Substitutions in a minibinder against the UPF0102 protein HUU30_16570

The target was HUU30_16570, from Pseudomonadota: MDTKGWRTPDERRGAPAARRPATKPVGDAAEQRALAHLQRQGLELLERNYRLAGGPRVRGAEIDLILREPDGTLVFVEVRARHDRRAGGAAASVTAAKQRRIVRAAQHYLMRWPRLPPCRFDVVAIDGDHLQWLRAAFDAA

The starting design was an 81-residue minibinder: MKRYAFTLSKEEFREFLEPFREFARRNGGAYHALYLALRLALDEFEESEEDMVDIKIEQDNSGKHPTFMLWVYFYRSPEAA

Co-folded model of the target and the binder:
């Protein structure tokens, strides 16, 4: 049986090359701090502010940072600044709805690879001078 | 190299994914990525007018971590045509 998938092994570039993000607007200070921290830890930036547009039946979604570990693992990162969210009270947790949207965007991002790399979802929480990197903070549910 | 092939209806695909979801959650890594890709395929299948899907998976265990290639093809069964 011949298969014609919605993805082929050689349809697109193989592993994506590192990509410069577009110059970001005001309000990305937390993302810059998270990115600097993650890059210092050896992660390679692949994309910033990756957006998946919504449609009639699907809400849009966005991933703050997409990076790659030296072993090839893709890391999808949500950046949270607690001071930006102090009105919310539960600033440390990513809601289930937000998690599902991030997962949806990651699903579409993964279509770029002919061979699926390992992946995980991390959260970087920033509260003033403190930065917490929560590895594998949630999964696809 | 391990290879898997499935021919499934929409209902069979939903049932196929149910036990795999928990396995992928527990094992993470490339299994997590495979589950994500299969979940996306099911969402697209649900939206389509097609009633069957052929799925091919290749698992490469030669490195530190398994990796997968996935091909998905939606079509109408001969009975529905």
């Amino acid at each position: 049986m011949d298969t014609k998938g919605w993805r082929t092994p050689d349809e697109r570039r193989g592993a994506p090359a590192a990509r410069r993000p577009a110059t970001k607007p005001v309000g990305d200070a937390a993302e810059q701090r998270a990115l600097a921290h993650l890059q210092r830890q050896g992660l390679e930036l692949l994309e910033r502010n990756y957006r998946l547009a919504g449609g009639p039946r699907v809400r849009g979604a966005e991933i703050d940072l997409i990076l790659r570990e030296p072993d090839g693992t893709l890391v999808f990162v949500e950046v949270r600044a607690r001071h930006d969210r102090r009105a919310g009270g539960a600033a440390a947790s990513v809601t289930a709805a937000k998690q599902r949207r991030i997962v949806r965007a990651a699903q579409h991002y993964l279509m770029r690879w002919p061979r699926l790399p390992p992946c995980r979802f991390d959260v970087v929480a920033i509260d003033g001078d403190h930065l917490q990197w929560l590895r594998a903070a949630f999964d696809a549910a | 190299m391990k290879r898997y092939a499935f021919t499934l209806s929409k209902e069979e695909f939903r049932e196929f994914l149910e036990p795999f979801r928990e396995f992928a959650r527990r094992n993470g890594g490339a299994y997590h990525a495979l589950y994500l890709a299969l979940r996306l395929a099911l969402d697209e299948f649900e939206e389509s007018e097609e009633d069957m899907v052929d799925i091919k998976i290749e698992q490469d265990n030669s490195g530190k971590h398994p990796t997968f290639m996935l091909w998905v093809y939606f079509y109408r069964s001969p009975e529905a045509a």

The site centred on a target helix bearing Q107, L110 and M111, the loop and strand from P114 to F121, and D139 and A140 near the chain's end. The binder laid its second helix across this surface and paired its third strand with the backbone of target L116. Nothing here was measured: all structures were predicted, and every effect on binding was judged by computer from the modelled interface. Each candidate was built from, and compared with, the best design so far, called the parent.

1. We begin with M1→W, in a binder loop where methionine only grazed target R115. Predicted binding was about the same, and the parent stayed. Tryptophan rested against R115, but a contact gained at a presumably mobile chain end may be worth little.

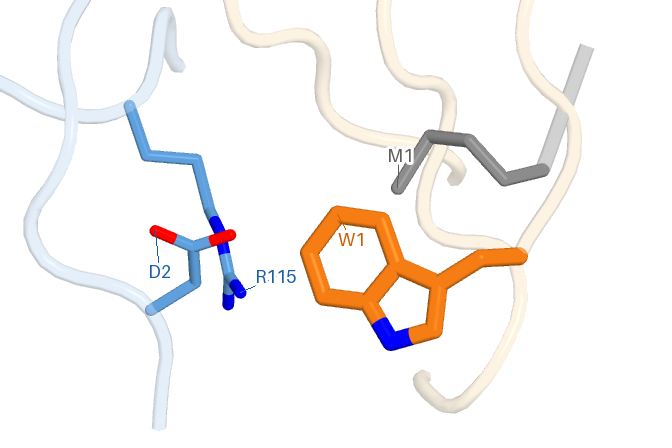
M1→W beside target D2 and R115, with the old side chain gray, the new one orange and target residues blue. Each close-up shows one of several predicted models, with close polar atoms joined by dashes; the description keeps to bonds found in a majority of the models.

2. The next candidate paired M69→P with W71→E in the binder's third strand, where M69 lay against target P114 and R115, and W71 brushed target R7, T8 and P9. It underperformed badly in silico and could not be placed reliably on the target. Proline may have disrupted the strand, or glutamate may have been a poor substitute for an aromatic ring; the two effects could not be separated.

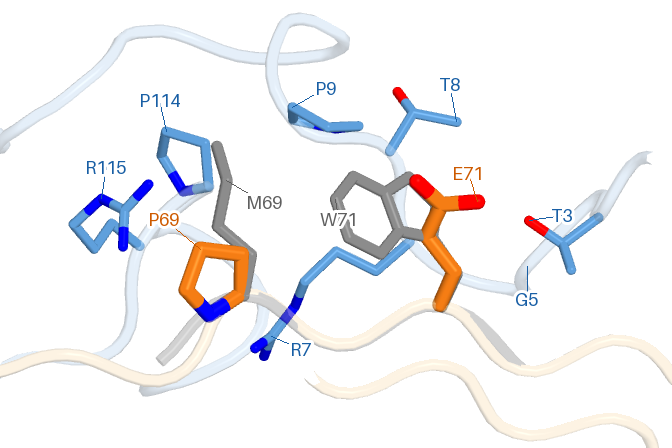
M69→P and W71→E overlaid on the parent's pose, near target R7, T8, P9, P114 and R115.

3. E47→A changed a glutamate in the binder's second helix that formed a salt bridge with target R57. This was a far poorer predicted binder, with no dependable docking. Alanine cannot pair with arginine, so the loss of that charge pair was the likely cause.

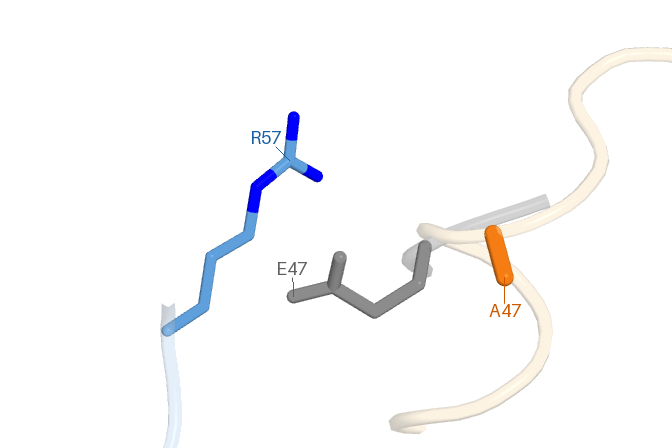
E47→A overlaid on the parent's pose, with target R57.

4. On the same helix, A37→L enlarged a residue in faint contact with target W6 and L116. The candidate came out behind in the prediction, and its placement was uncertain. The space around this alanine was probably too tight for leucine.

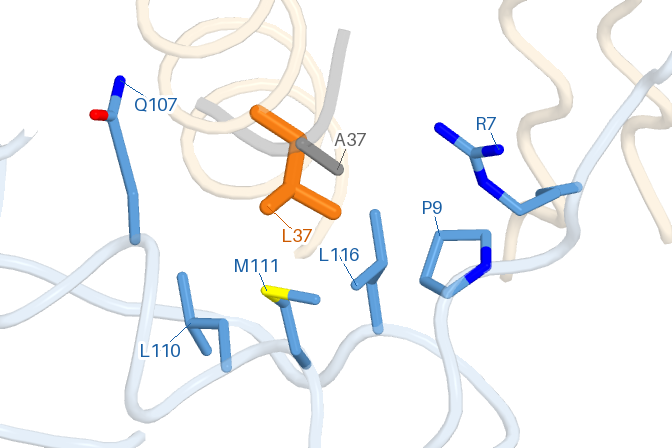
A37→L among target Q107, L110, M111 and L116.

5. M69→I returned to the strand methionine that leaned on target P114 and R115. The prediction hardly moved, and the substitution was not kept. Isoleucine, a branched residue well suited to strands, held R115 but let go of P114, suggesting that the P114 contact was dispensable.

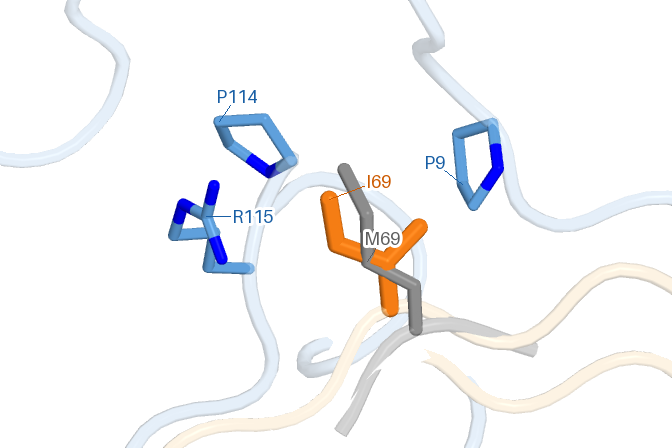
M69→I with target P9, P114 and R115.

6. In the binder's first helix, R25→Y replaced an arginine resting against target D139. Candidate and parent finished level in silico, so arginine stayed. Tyrosine also lay against D139, which suggested that a positive charge was not essential here.

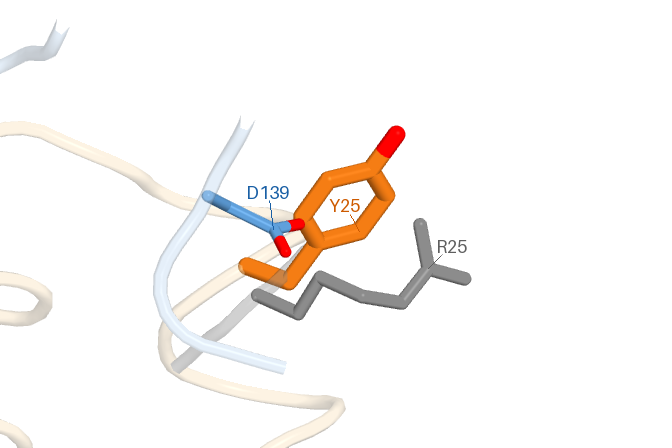
R25→Y beside target D139.

7. A37→W put a double ring where the binder's alanine had skimmed target W6 and L116. It was expected to hurt binding severely, and no credible complex emerged. Leucine had been costly and the larger tryptophan more so, a pattern consistent with crowding where the helix approaches the target.

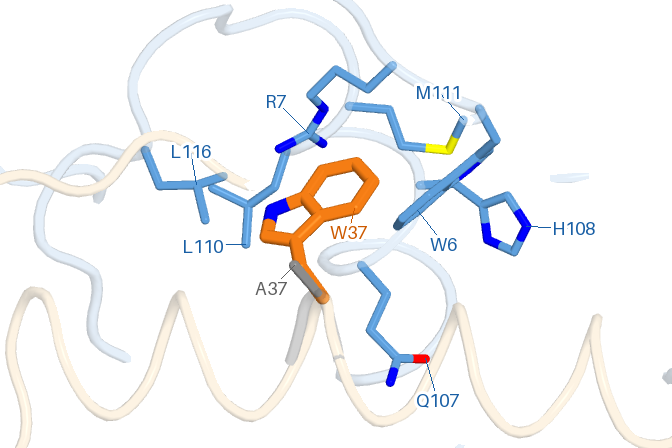
A37→W overlaid on the parent's pose, among target W6, Q107, L110, M111 and L116.

8. V72→L lengthened a third-strand side chain that sat against target W6. Computed binding was essentially unchanged, and the parent stood. Leucine met the same tryptophan, whose broad ring could apparently accommodate either aliphatic partner.

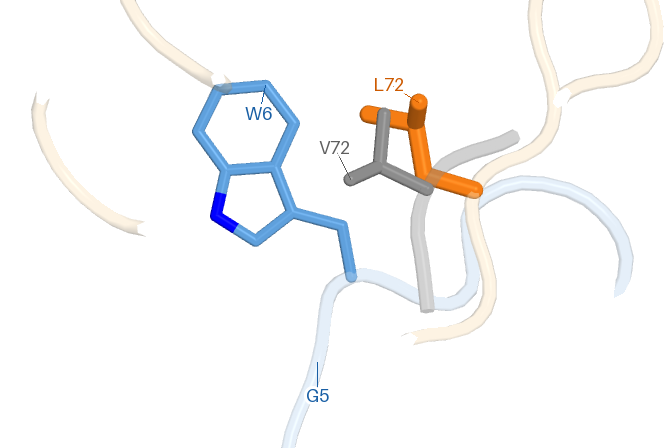
V72→L with target G5 and W6.

9. E47→L exchanged the binder's salt-bridge partner for target R57 with a hydrophobic residue of similar size. The candidate fell far behind in the prediction, without a settled position on the target. Since alanine and leucine both favor helices and both fared badly, the missing carboxylate was a likelier explanation than size or helix stability.

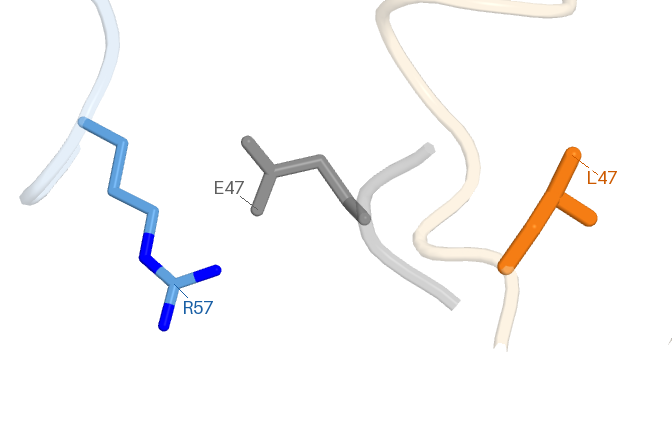
E47→L overlaid on the parent's pose, with target R57.

10. L36→V shortened a binder leucine that nestled among target Q107, L110, F121 and A140 and made a backbone hydrogen bond to Q107. The result was a much poorer predicted binder, whose contacts could not be trusted. Valine probably could not reach as far into this largely hydrophobic pocket, and its branching close to the backbone also suits a helix less well.

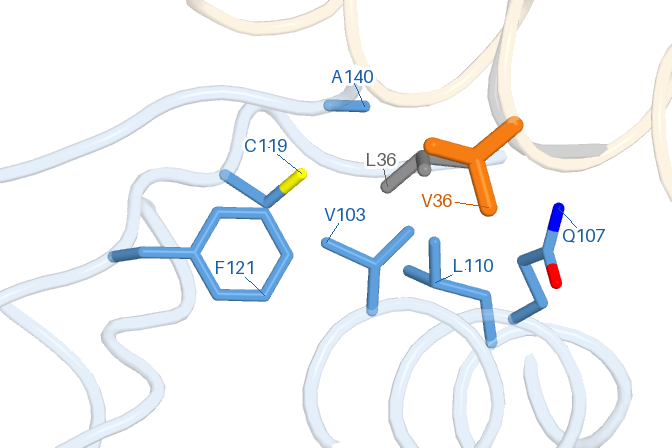
L36→V overlaid on the parent's pose, among target Q107, L110, F121 and A140.

11. A33→S came together with M69→V. The binder's A33 lightly touched target L110, L116, P117 and C119, while M69 lay on target P114 and R115. This candidate outperformed the parent by a wide margin in silico, and both substitutions were carried forward. Serine pressed against L110 and hydrogen-bonded to the backbone of P117 and C119, valine kept the R115 contact, and binder H32 gained a hydrogen bond to the C119 backbone. A small hydroxyl satisfying exposed backbone groups was a plausible contribution, as was valine's preference for strands, but neither substitution was tested alone.

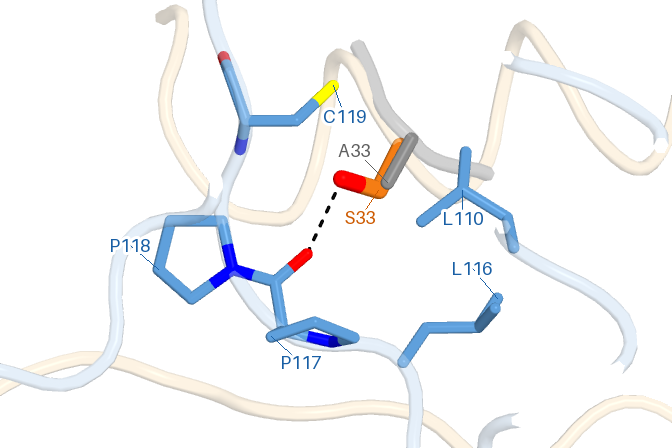
A33→S with target L110, L116, P117, P118 and C119.

12. S33→W then replaced that serine, which touched target L110 and bonded to the backbone of P117 and C119. Predicted binding dropped sharply, and no reliable arrangement was found. Tryptophan removed the hydroxyl and was probably much too large to sit so near the target's main chain.

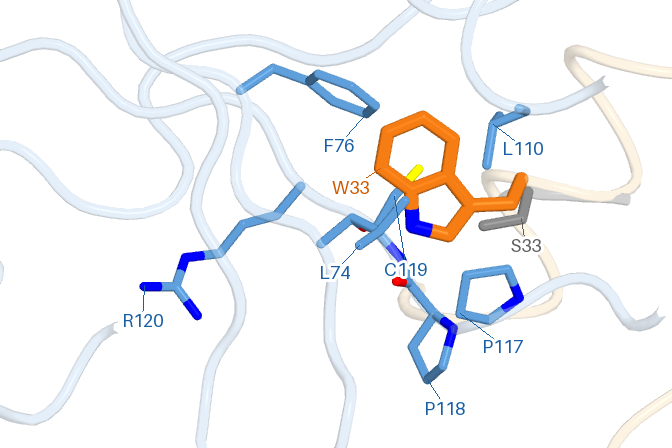
S33→W overlaid on the parent's pose, near target L74, F76, L110, P117 and C119.

13. S33→I set an aliphatic side chain in the same spot, where serine met target L110, P117 and C119. It underperformed heavily in silico, leaving the binding geometry unresolved. Isoleucine's side chain cannot form hydrogen bonds, but neither could the original alanine's, so bulk was probably part of the problem.

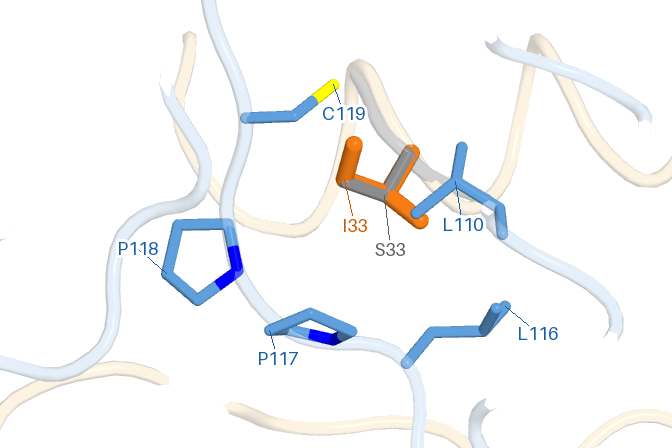
S33→I overlaid on the parent's pose, with target L110 and L116 through C119.

14. G29→P altered the start of the binder's second helix, where the parent's glycine made only glancing contact with target P118 and C119. The candidate came out ahead in the prediction and became the parent. Proline packed against both residues and made a backbone-to-backbone hydrogen bond with C119, as glycine had in the starting design. Binder A37 also settled against target W6 and L116, while S33 lost its packing on L110. Proline is often comfortable in a helix's first turn, and here it may have stiffened the backbone while adding nonpolar surface.

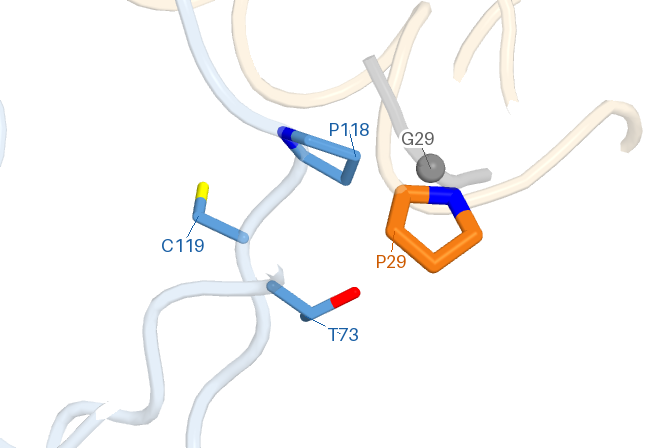
G29→P with target T73, P118 and C119.

15. Y35→K traded a binder aromatic ring, which lay over target A140, for a flexible charged chain. The substitution was expected to hurt greatly, and the candidate had no convincing fit to the target. Lysine was presumably a poor stand-in for the flat surface covering that alanine, though the ring may also have supported the binder's own fold.

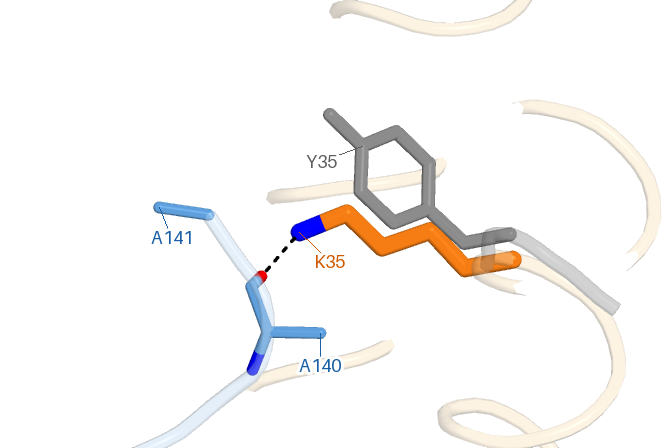
Y35→K overlaid on the parent's pose, with target A140 and A141.

16. A30→G removed a binder methyl group that rested on target P118. This gave a better predicted binder, and the glycine was kept. Position 30 now scarcely reached P118, but binder S33 and T67 both packed against it, and binder K64 took over from H65 in packing against target D71. Losing the methyl may have let the neighbors settle closer, although the contacts alone did not establish that.

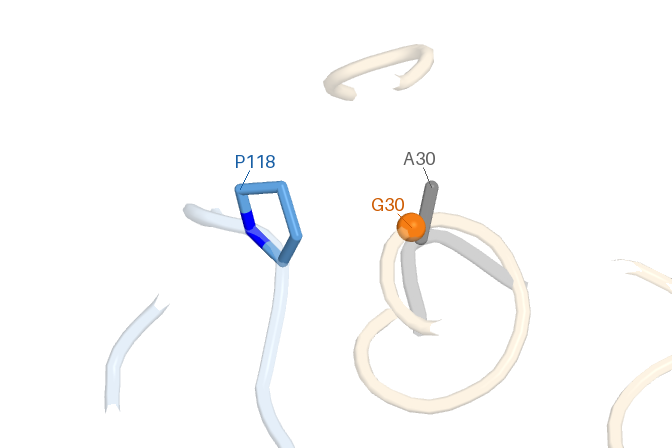
A30→G beside target P118.

17. K64→L changed the binder loop lysine that lay against target D71 and formed a salt bridge with it. The candidate was neither ahead nor behind in the prediction, so lysine remained. Leucine kept the packing without the charge, suggesting that this salt bridge, perhaps because it was exposed to water, added little.

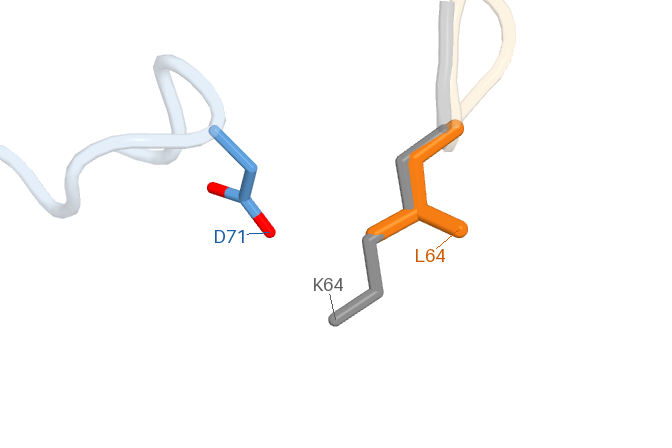
K64→L beside target D71.

18. H32→L was combined with Y73→F. The binder's H32 hydrogen-bonded to the backbone of target C119 and A140 and touched F121 and D139, whereas Y73 had no consistent target contact in this parent. The pair performed about as well as the parent in silico and was not adopted. Leucine packed against C119 and F121 without the histidine's hydrogen bonds, F73 found no steady partner, and binder H65 lost its hydrogen bond to target D71. Hydrophobic packing may have offset the lost polar contacts, but the substitutions were not tested separately.

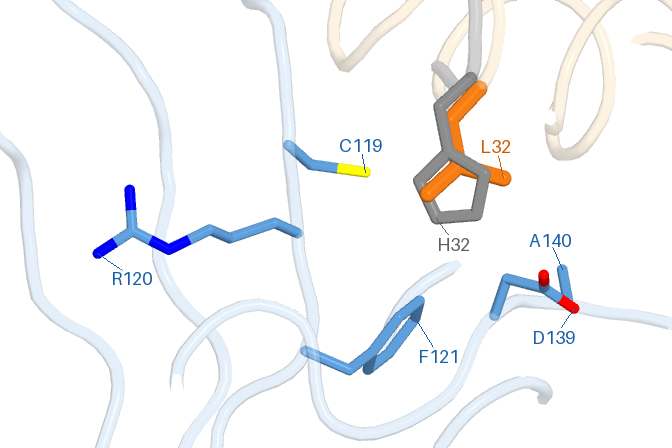
H32→L among target C119, R120, F121, D139 and A140.

The best design overall was candidate 16, which carried G29→P, A30→G, A33→S and M69→V. It was a far better predicted binder than the start, with a confidently modelled interface.

Its sequence was: MKRYAFTLSKEEFREFLEPFREFARRNGPGYHSLYLALRLALDEFEESEEDMVDIKIEQDNSGKHPTFVLWVYFYRSPEAA

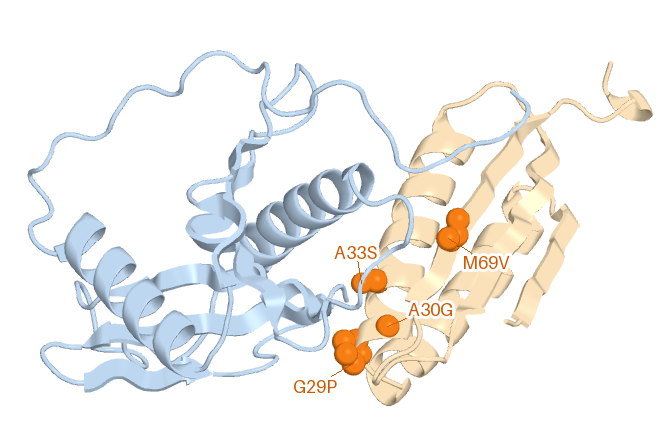
The whole final complex, with the target pale blue, the binder pale orange and the side chains that differ from the start as orange spheres.

So what does this target want from a binder? The predictions favored a helix that fitted closely against the target's backbone from P117 to C119, with proline at binder position 29, glycine at 30 and a small residue at 33. Serine there supplied hydrogen bonds, although its benefit was seen only together with V69. Farther along, they favored an aromatic ring at 35 over target A140, leucine at 36 reaching toward target L110 and F121, and alanine at 37. Glutamate was strongly preferred at 47 in the starting design, though its salt bridge with target R57 was not among the final contacts. Binder L40 against the target helix and the backbone pairing of F68 with target L116 also belonged to the interface, but neither was varied.

The predictions were more permissive at binder positions 1, 25, 64 and 72, accepted branched hydrophobic residues at 69, and tolerated leucine at 32 alongside F73. They disfavored bulk at 33 or 37, valine at 36, lysine at 35, nonpolar replacements at 47, and the combination of P69 and E71 in the third strand.